User: Here is a nanobody and its target, a STAS/SEC14 domain-containing protein from Pseudoalteromonadaceae.

Starting design: EVQLVESGGGLVQPGGSLTLSCAASGFISSNSDDAWYRQAPGKKRELVAYINPDGIILYMKSVKGRFTISRDNAKNSVYLQMNSLRAEDTAVYYCAALDLRTQDHYWGQGTLVTVSS

Target: MEFKNHYGSVSIITDGPIIIGQFSGNINARLVNDFAVDLKKHISALAGKPWAYISHSTQLLATTPDAERGFTHLFRALQGTNCIATAYMFSSSIVLNQMKRIIAQAQSPIQIMDCLFDDLDSAKAYVLKQLEFAEMAC

Here is the predicted structure of the unmutated complex.
């Protein structure tokens, strides 16, 4: 489902155990909430099976301070949902710095430079390898 | 070159406990997925336990509640605490690691666990 306003948009697509969040433009707190509600529906449909997340955000320009706080709360709320792999696709240095703060504030040990990709196929291969290592890709 | 070395295997009676250890010799990023696998004679290798850098843990159904995987990043080591052991837990146990930075993955040579009266 796609959610949009005059400034930005968010949508979710899936590829088996992979949930892909697509962000474009400038993201406010309302779009983060719409994303969080829709994401939780997709996670519930996995029925507790291990899954992976890809942030497809090459057209994401920035988030507002309220949106950044919204993402931090979402990261914390998703701890324990069996998300075993994450990958990121950013093209903005502003967004990269915002995401580093979100990860740190959520107390996640993720090393974002180890999971930053230029294209979706590379991001998928990376998370699939982790799902396969856990024998979860099938 | 990275090598994983398992230790702690041996003979134990049903209901007993063992702790398996896996130490990396060489560089492995602290940012790795780690797992224990086992293989009984004539069976295919199967995942026993998994842990990632975020602390997400997975167990196979038959060991959940009896086995505990843990990781000590300071010692570059992964552990498997096995309690309430059963005859069907008899297998060679392997540790494995996937380095998330390089995407290389590594296997140990295995340690035998025998559960028998």
């Amino acid at each position: 489902m796609e959610f949009k306003n005059h400034y930005g948009s968010v949508s979710i697509i899936t590829d088996g155990p992979i949930i892909i969040g697509q962000f474009s433009g400038n993201i406010n707190a309302r779009l983060v909430n719409d994303f969080a509600v829709d994401l939780k529906k997709h996670i519930s449909a996995l029925a507790g099976k291990p899954w992976a997340y890809i942030s497809h955000s090459t057209q994401l320009l920035a988030t507002t301070p309220d949106a950044e706080r919204g993402f931090t709360h979402l990261f914390r709320a998703l701890q324990g949902t069996n998300c075993i792999a994450t990958a990121y696709m950013f093209s903005s240095s502003i967004v990269l710095n915002q995401m580093k703060r979100i990860i740190a504030q959520a107390q996640s040990p993720i090393q974002i430079m180890d999971c930053l990709f230029d294209d979706l196929d590379s991001a998928k291969a990376y998370v699939l390898k982790q799902l396969e290592f856990a024998e979860m890709a099938c | 070159e990275v090598q994983l070395v398992e230790s702690g295997g041996g003979l134990v009676q049903p209901g007993g406990s063992l702790t398996l250890s896996c130490a990396a010799s060489g560089f492995i990023s602290s940012n790795s997925d780690d797992a224990w696998y086992r293989q009984a004679p004539g069976k295919k290798r199967e995942l026993v336990a998994y842990i990632n850098p975020d602390g997400i843990i997975l167990y196979m159904k038959s060991v959940k509640g009896r086995f505990t995987i843990s990781r000590d990043n300071a010692k570059n080591s992964v552990y498997l605490q096995m309690n309430s052991l059963r005859a069907e837990d008899t297998a060679v146990y392997y540790c494995a690691a996937l380095d998330l930075r390089t995407q290389d993955h590594y296997w140990g040579q295995g340690t035998l666990v025998t559960v028998s009266s």

How does the design sit?

Expert: Every structure and binding effect here is computed, not measured. Numbering runs sequentially along each chain, without an antibody scheme.

The binder surrounds the target's helical F133 with D33 and A35 from CDR1, Y50 from CDR2, and A96 and L98 from CDR3. In its framework, Y37 hydrogen-bonds to the F133 backbone and L47 meets target A134. CDR2 also lies along target loops at P50, I84 and S108, while CDR3 reaches the target's helical D114, Y126, K129 and Q130.

User: Take each step against the best design so far. Is binding better after I56→V, or not?

Expert: Not. It's predicted to be far worse. In CDR2, I56 rests against target I84, and with valine the binder cannot be placed reliably. Losing a methyl group may loosen that contact, though this hardly explains so large a drop.

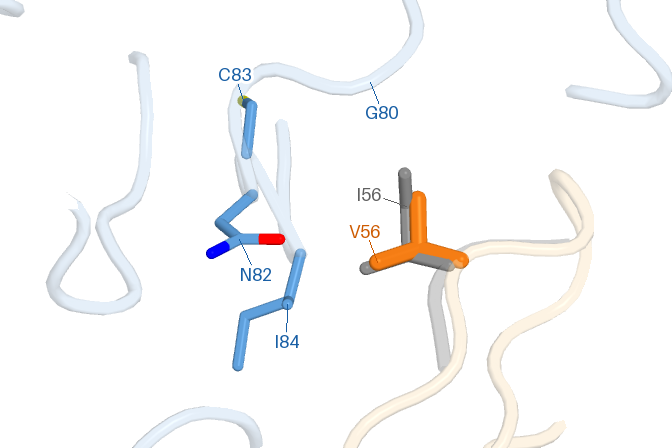
I56→V is overlaid on the earlier pose near target N82 and I84, with the old side chain gray, the new one orange and target residues blue. Only one of the repeated predictions is pictured each time, with dashes for its possible hydrogen bonds; the text follows the consensus of the predictions, so the two can differ.

User: Does D54→N/L58→H make the binder bind the target better?

Expert: No, predicted binding is far worse. In the starting CDR2, D54 hydrogen-bonds to target S108 and L58 touches target P50. The variant has no dependable binding mode. Polar histidine may suit the proline ring less than leucine does, but either change could be responsible.

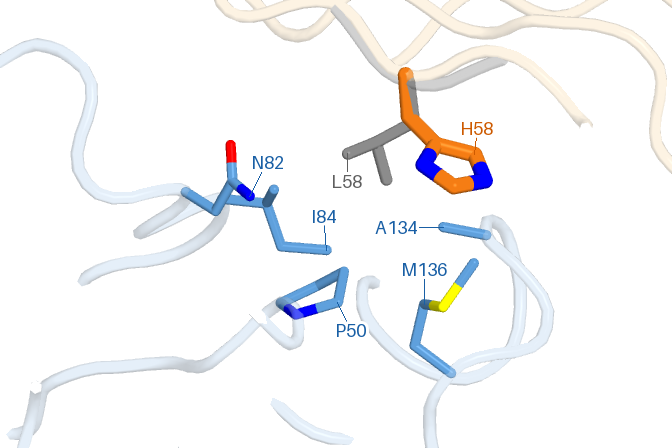
L58→H is overlaid on the earlier pose near target P50, N82 and I84.

User: After Y50→H/L98→I, does the binder bind more or less avidly?

Expert: Far less avidly, the prediction suggests. Binder Y50 spans target I84, F133 and A134, while L98 lies against target K129, Q130 and F133. With a smaller ring and a differently branched side chain, the placement becomes uncertain, perhaps because the enclosure around F133 loosens.

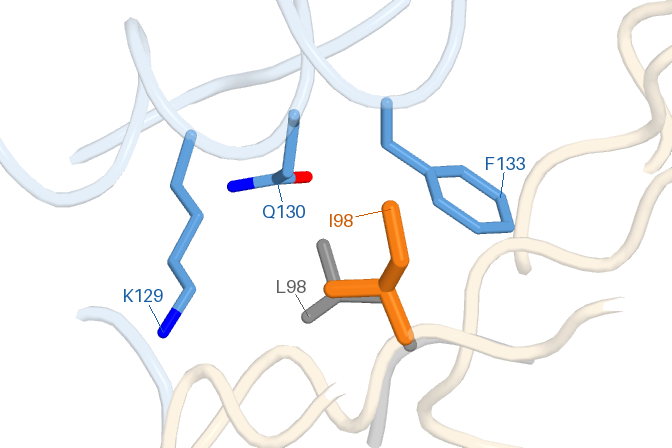
L98→I is overlaid on the earlier pose beside target K129, Q130 and F133.

User: Does D34→W/Y50→M improve complementarity at the interface?

Expert: No, modelled binding worsens greatly. D34 in CDR1 only grazes target F133, whereas Y50 sits against it, and no convincing complex emerges once both are replaced. Bulky tryptophan could disturb the binder's loop, or methionine could be a poor substitute for a flat ring.

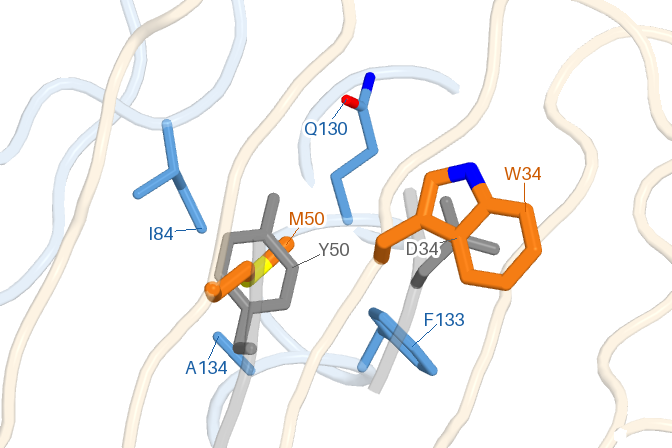
D34→W/Y50→M is shown with target I84, Q130, F133 and A134.

User: How would Y50→P/L58→Y change the binder's engagement with the target?

Expert: It sharply weakens predicted engagement. Proline removes the ring that bridges target I84 and F133 and may distort CDR2, while tyrosine adds bulk beside target P50. The variant's position is too uncertain to read new contacts.

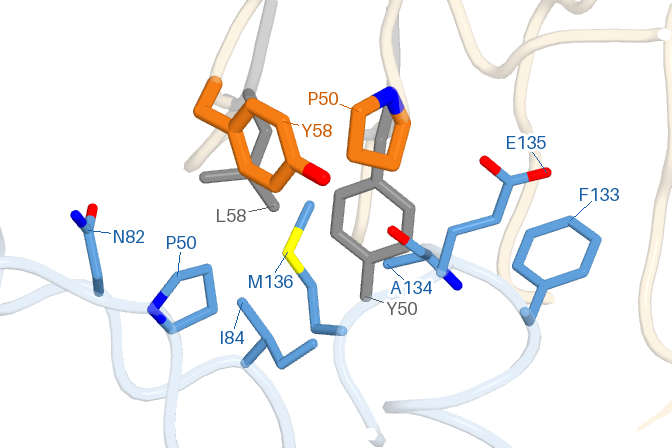
Y50→P/L58→Y is overlaid on the earlier pose near target P50, I84 and F133.

User: Does Q103→D impair binding to the target?

Expert: Yes, computed binding is severely impaired. Q103 in CDR3 lies along target Y126 and K129, and its backbone hydrogen-bonds to K129. Aspartate leaves no trustworthy pose, even though its charge might seem to suit lysine. It may be too short and polar to cover this patch.

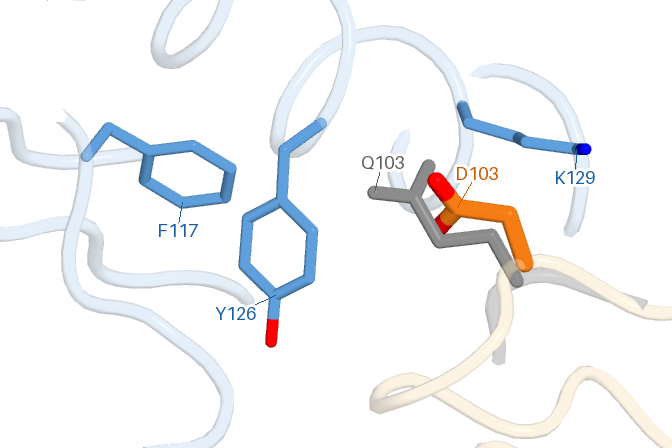
Q103→D is overlaid on the earlier pose near target F117, Y126 and K129.

User: Is binding better after D54→V, or not?

Expert: Better, yes, by prediction. The aspartate's hydrogen bond to target S108 gives way to valine contacts with target P109 and I110. This stretch of loop is largely nonpolar, so a small hydrophobic group probably suits it better than a charge that must shed water. The change is carried forward.

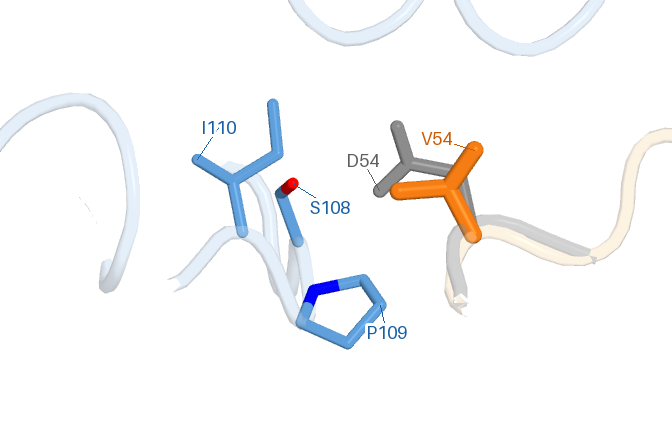
D54→V is shown beside target S108, P109 and I110.

User: Does adding Y50→M/A97→Y make the binder bind better?

Expert: No, it is expected to bind far worse. A97 in CDR3 only brushes target F133, and a tyrosine there may not fit. Binder Y50 also loses its ring against target I84, F133 and A134. No reliable arrangement results, and the two effects cannot be separated.

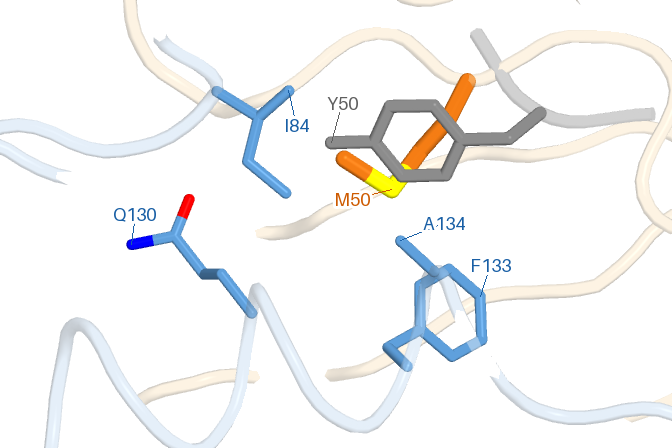
Y50→M is shown with target I84, Q130, F133 and A134.

User: After D33→Q/I56→V, does it bind more or less avidly?

Expert: More avidly, in the prediction. Binder Q33 keeps the aspartate's contact with target F133, leans on target Q130, and hydrogen-bonds to both Q130 and the target's I84 backbone. Binder I56 touches target N82 and I84 by this stage, and V56 keeps only I84.

The longer, neutral glutamine plausibly helps by linking the target's loop and helix. Still, it is never tried alone, and I56→V, harmful in the starting design, now has different neighbours. Both changes are kept.

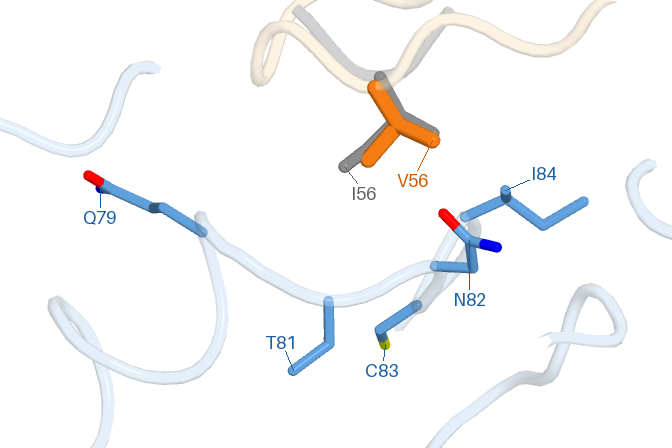
I56→V is shown near target N82, C83 and I84.

User: Does N52→T improve the fit at the interface?

Expert: No, predicted binding worsens drastically. N52 in CDR2 hydrogen-bonds to the backbone of target I84, and with threonine the binder finds no clear position. Threonine can form hydrogen bonds too, but its hydroxyl probably lacks the amide's reach and geometry.

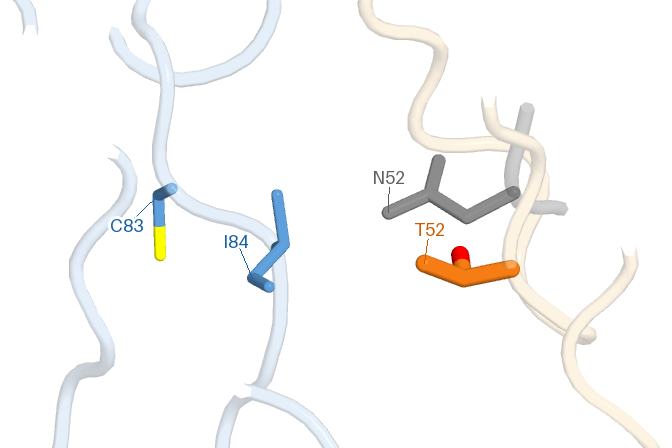
N52→T is shown beside target C83 and I84.

User: How would Q33→R/Y50→I change engagement?

Expert: It greatly weakens modelled engagement. The changes replace the glutamine bonded to target I84 and Q130 and the tyrosine against target F133, leaving the pose in doubt. Arginine may be too long for the space, and isoleucine may cover less than the ring does.

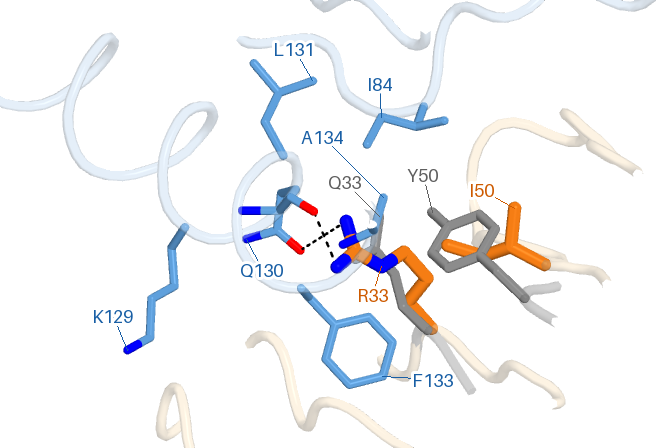
Q33→R/Y50→I is shown with target I84, Q130, F133 and A134.

User: Does V54→T/L100→D impair binding?

Expert: Yes, predicted binding is badly impaired. T54 keeps valine's contact with target P109 but loses I110. In CDR3, L100 rests on target Q130, whereas D100 only skims Q130 and Y126. Elsewhere, binder Q103 gains contact with target K129, but L98 loses it and R101 parts from target D114. Both changes add polarity where nonpolar contact seems useful, though their shares are unknown.

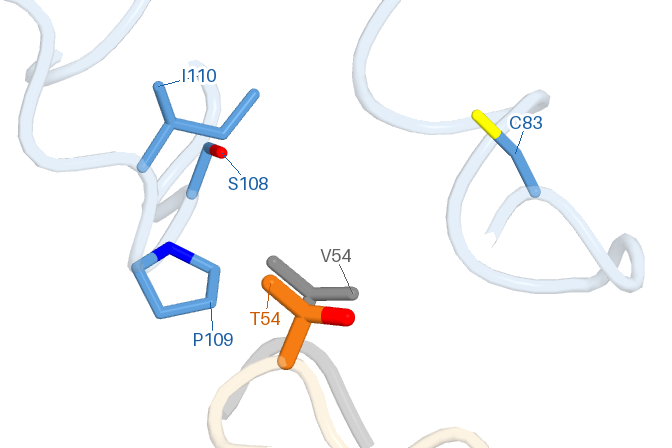
V54→T is shown near target S108, P109 and I110.

User: Is binding better after Q33→S/N52→M, or not?

Expert: Not. It's computed to be much worse. Both original residues hydrogen-bond to the backbone of target I84, and the variant has no credible placement. Serine is probably too short to reach, and methionine's side chain has no hydrogen-bond donor.

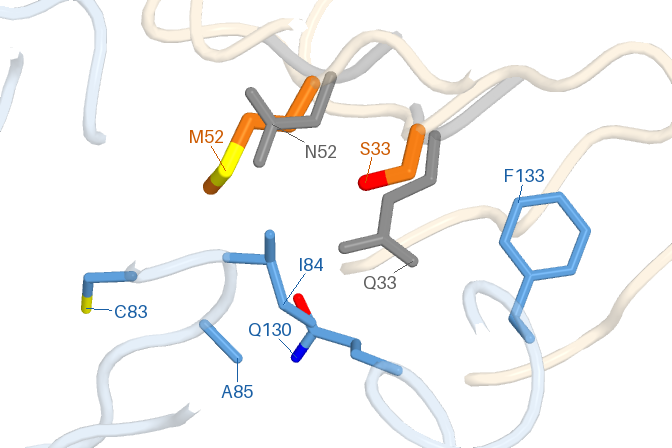
Q33→S/N52→M is shown with target I84, Q130 and F133.

User: Does D34→L/L98→W make it bind the target better?

Expert: No, it binds far worse in the prediction. Binder D34 hardly meets target F133, while L98 fits against target K129, Q130 and F133. Where the variant sits is unresolved. Tryptophan may crowd that helix, although an effect of leucine on CDR1 is also possible.

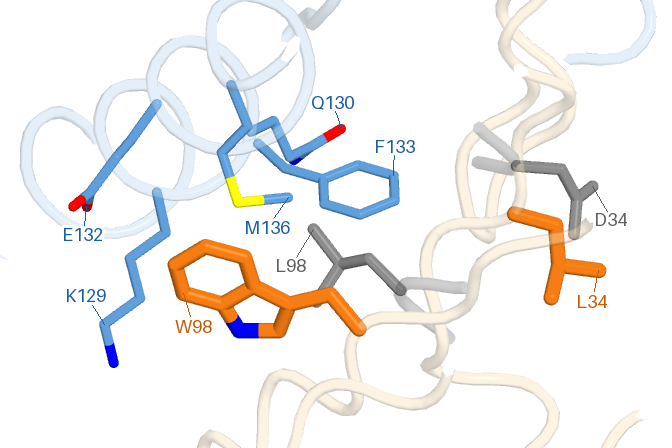
D34→L/L98→W is shown near target K129, Q130 and F133.

User: After N52→Y, is binding more or less avid?

Expert: Far less avid, as modelled. The amide that bonds to the target's I84 backbone is gone, and no well-defined complex remains. Since small threonine and large tyrosine each fare badly alone, this position seems to need asparagine's particular size and bonding geometry.

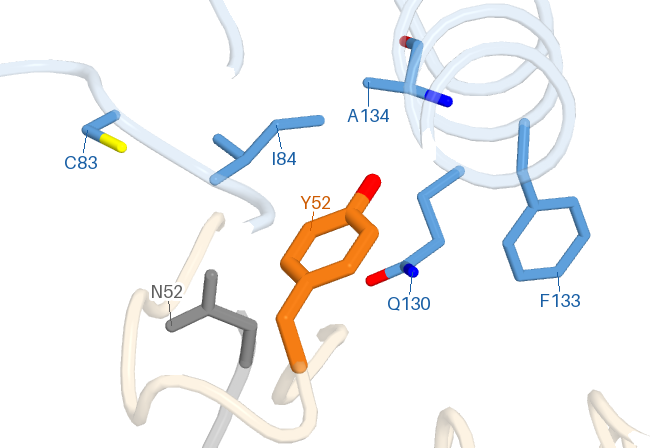
N52→Y is shown with target C83, I84 and F133.

User: Does Q33→E/Q103→L improve complementarity?

Expert: No, predicted binding worsens. E33 still touches target Q130 and F133 but loses the hydrogen bonds to Q130 and the I84 backbone, plausibly because glutamate lacks glutamine's donor group. L103 keeps contact with target Y126 and lies against K129, but the backbone hydrogen bond to K129 disappears. Binder N31 also loses touch with target Q111. Either change could contribute.

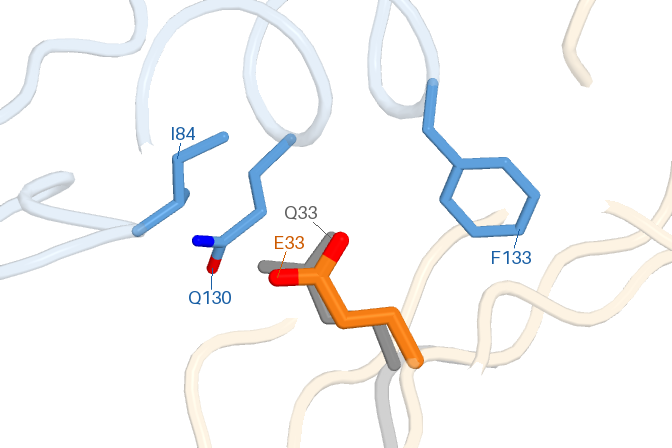
Q33→E is shown beside target I84, Q130 and F133.

User: How would R101→H/H105→V change engagement with the target?

Expert: It strengthens predicted engagement. Both positions are in CDR3. R101 touches target D114, and H101 keeps that contact while adding a hydrogen bond. V105 sits against target F133, as H105 does, and binder L47 loses contact with target M136. The new bond may help, as may a nonpolar neighbour for F133, so the credit belongs to the pair. Both are carried forward.

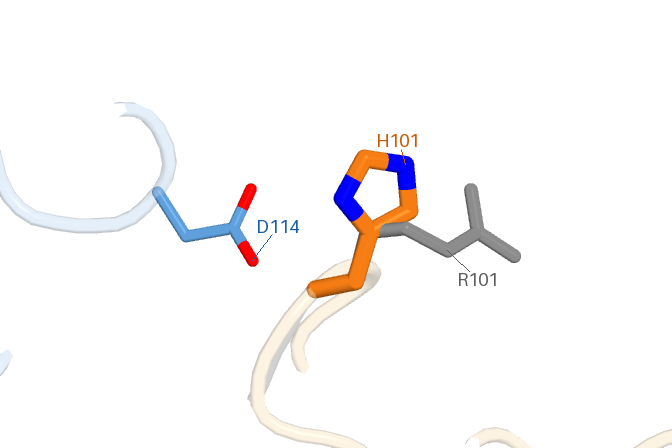
R101→H is shown beside target D114.

User: Does L98→I/L100→N impair binding?

Expert: Yes, modelled binding is heavily impaired. I98 retains target K129 and F133 but loses Q130. N100 also gives up Q130, and its backbone hydrogen-bonds to target Y126 instead. That bond apparently cannot make up for losing both leucines around Q130, and neither change is kept.

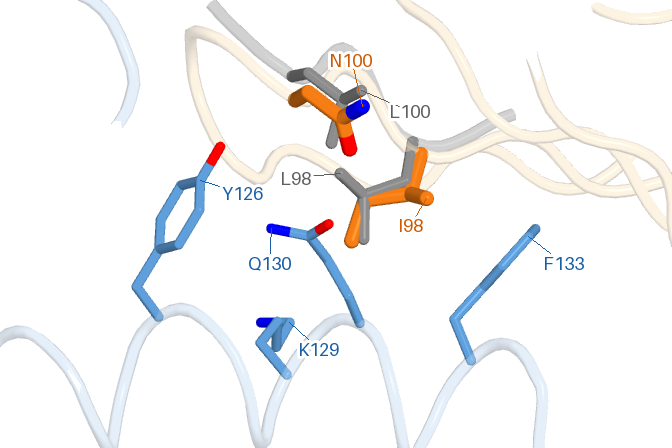
L98→I/L100→N is shown with target Y126, K129, Q130 and F133.

User: Which design is best overall?

Expert: The one carrying D33→Q/D54→V/I56→V/R101→H/H105→V. It is predicted to bind far better than the start, and its interface is modelled with confidence.

Final design: EVQLVESGGGLVQPGGSLTLSCAASGFISSNSQDAWYRQAPGKKRELVAYINPVGVILYMKSVKGRFTISRDNAKNSVYLQMNSLRAEDTAVYYCAALDLHTQDVYWGQGTLVTVSS

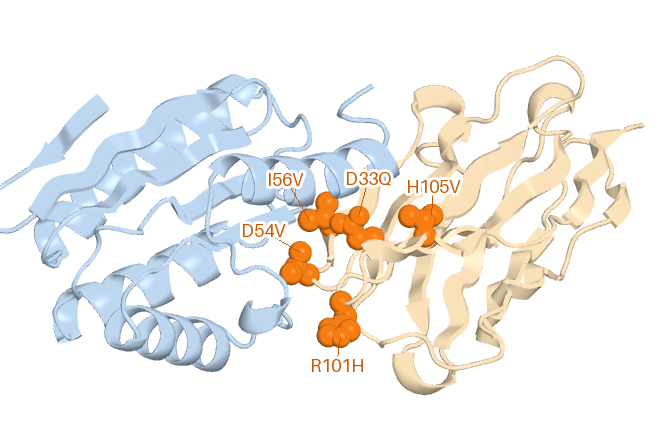
The whole final complex is shown with the target pale blue, the binder pale orange and side chains that differ from the start as orange spheres.

User: What does this target want from a binder?

Expert: The predictions favor a mostly nonpolar enclosure for target F133, built from binder A35, Y50, A96, L98 and V105, with Y37 bonding to the F133 backbone. They favor keeping tyrosine at 50 and leucines at 98 and 100 against the target helix, although these are only ever changed alongside another residue.

They also favor neutral amides at the target's I84 backbone: asparagine at binder position 52, and glutamine at 33, which reaches target Q130 as well. A small hydrophobic residue at 54 suits target P109. The best design also places histidine at 101 against target D114 and glutamine at 103 along target Y126 and K129.

On the evidence of single changes, the predictions disfavor replacing N52 or having aspartate at binder position 54 or 103. Paired changes argue more tentatively against charge at 33, extra bulk at 34, 97 or 98, replacing L58, and polar residues at 100. Valine at 56 depends on context, faring badly in the starting design but well alongside Q33 and V54.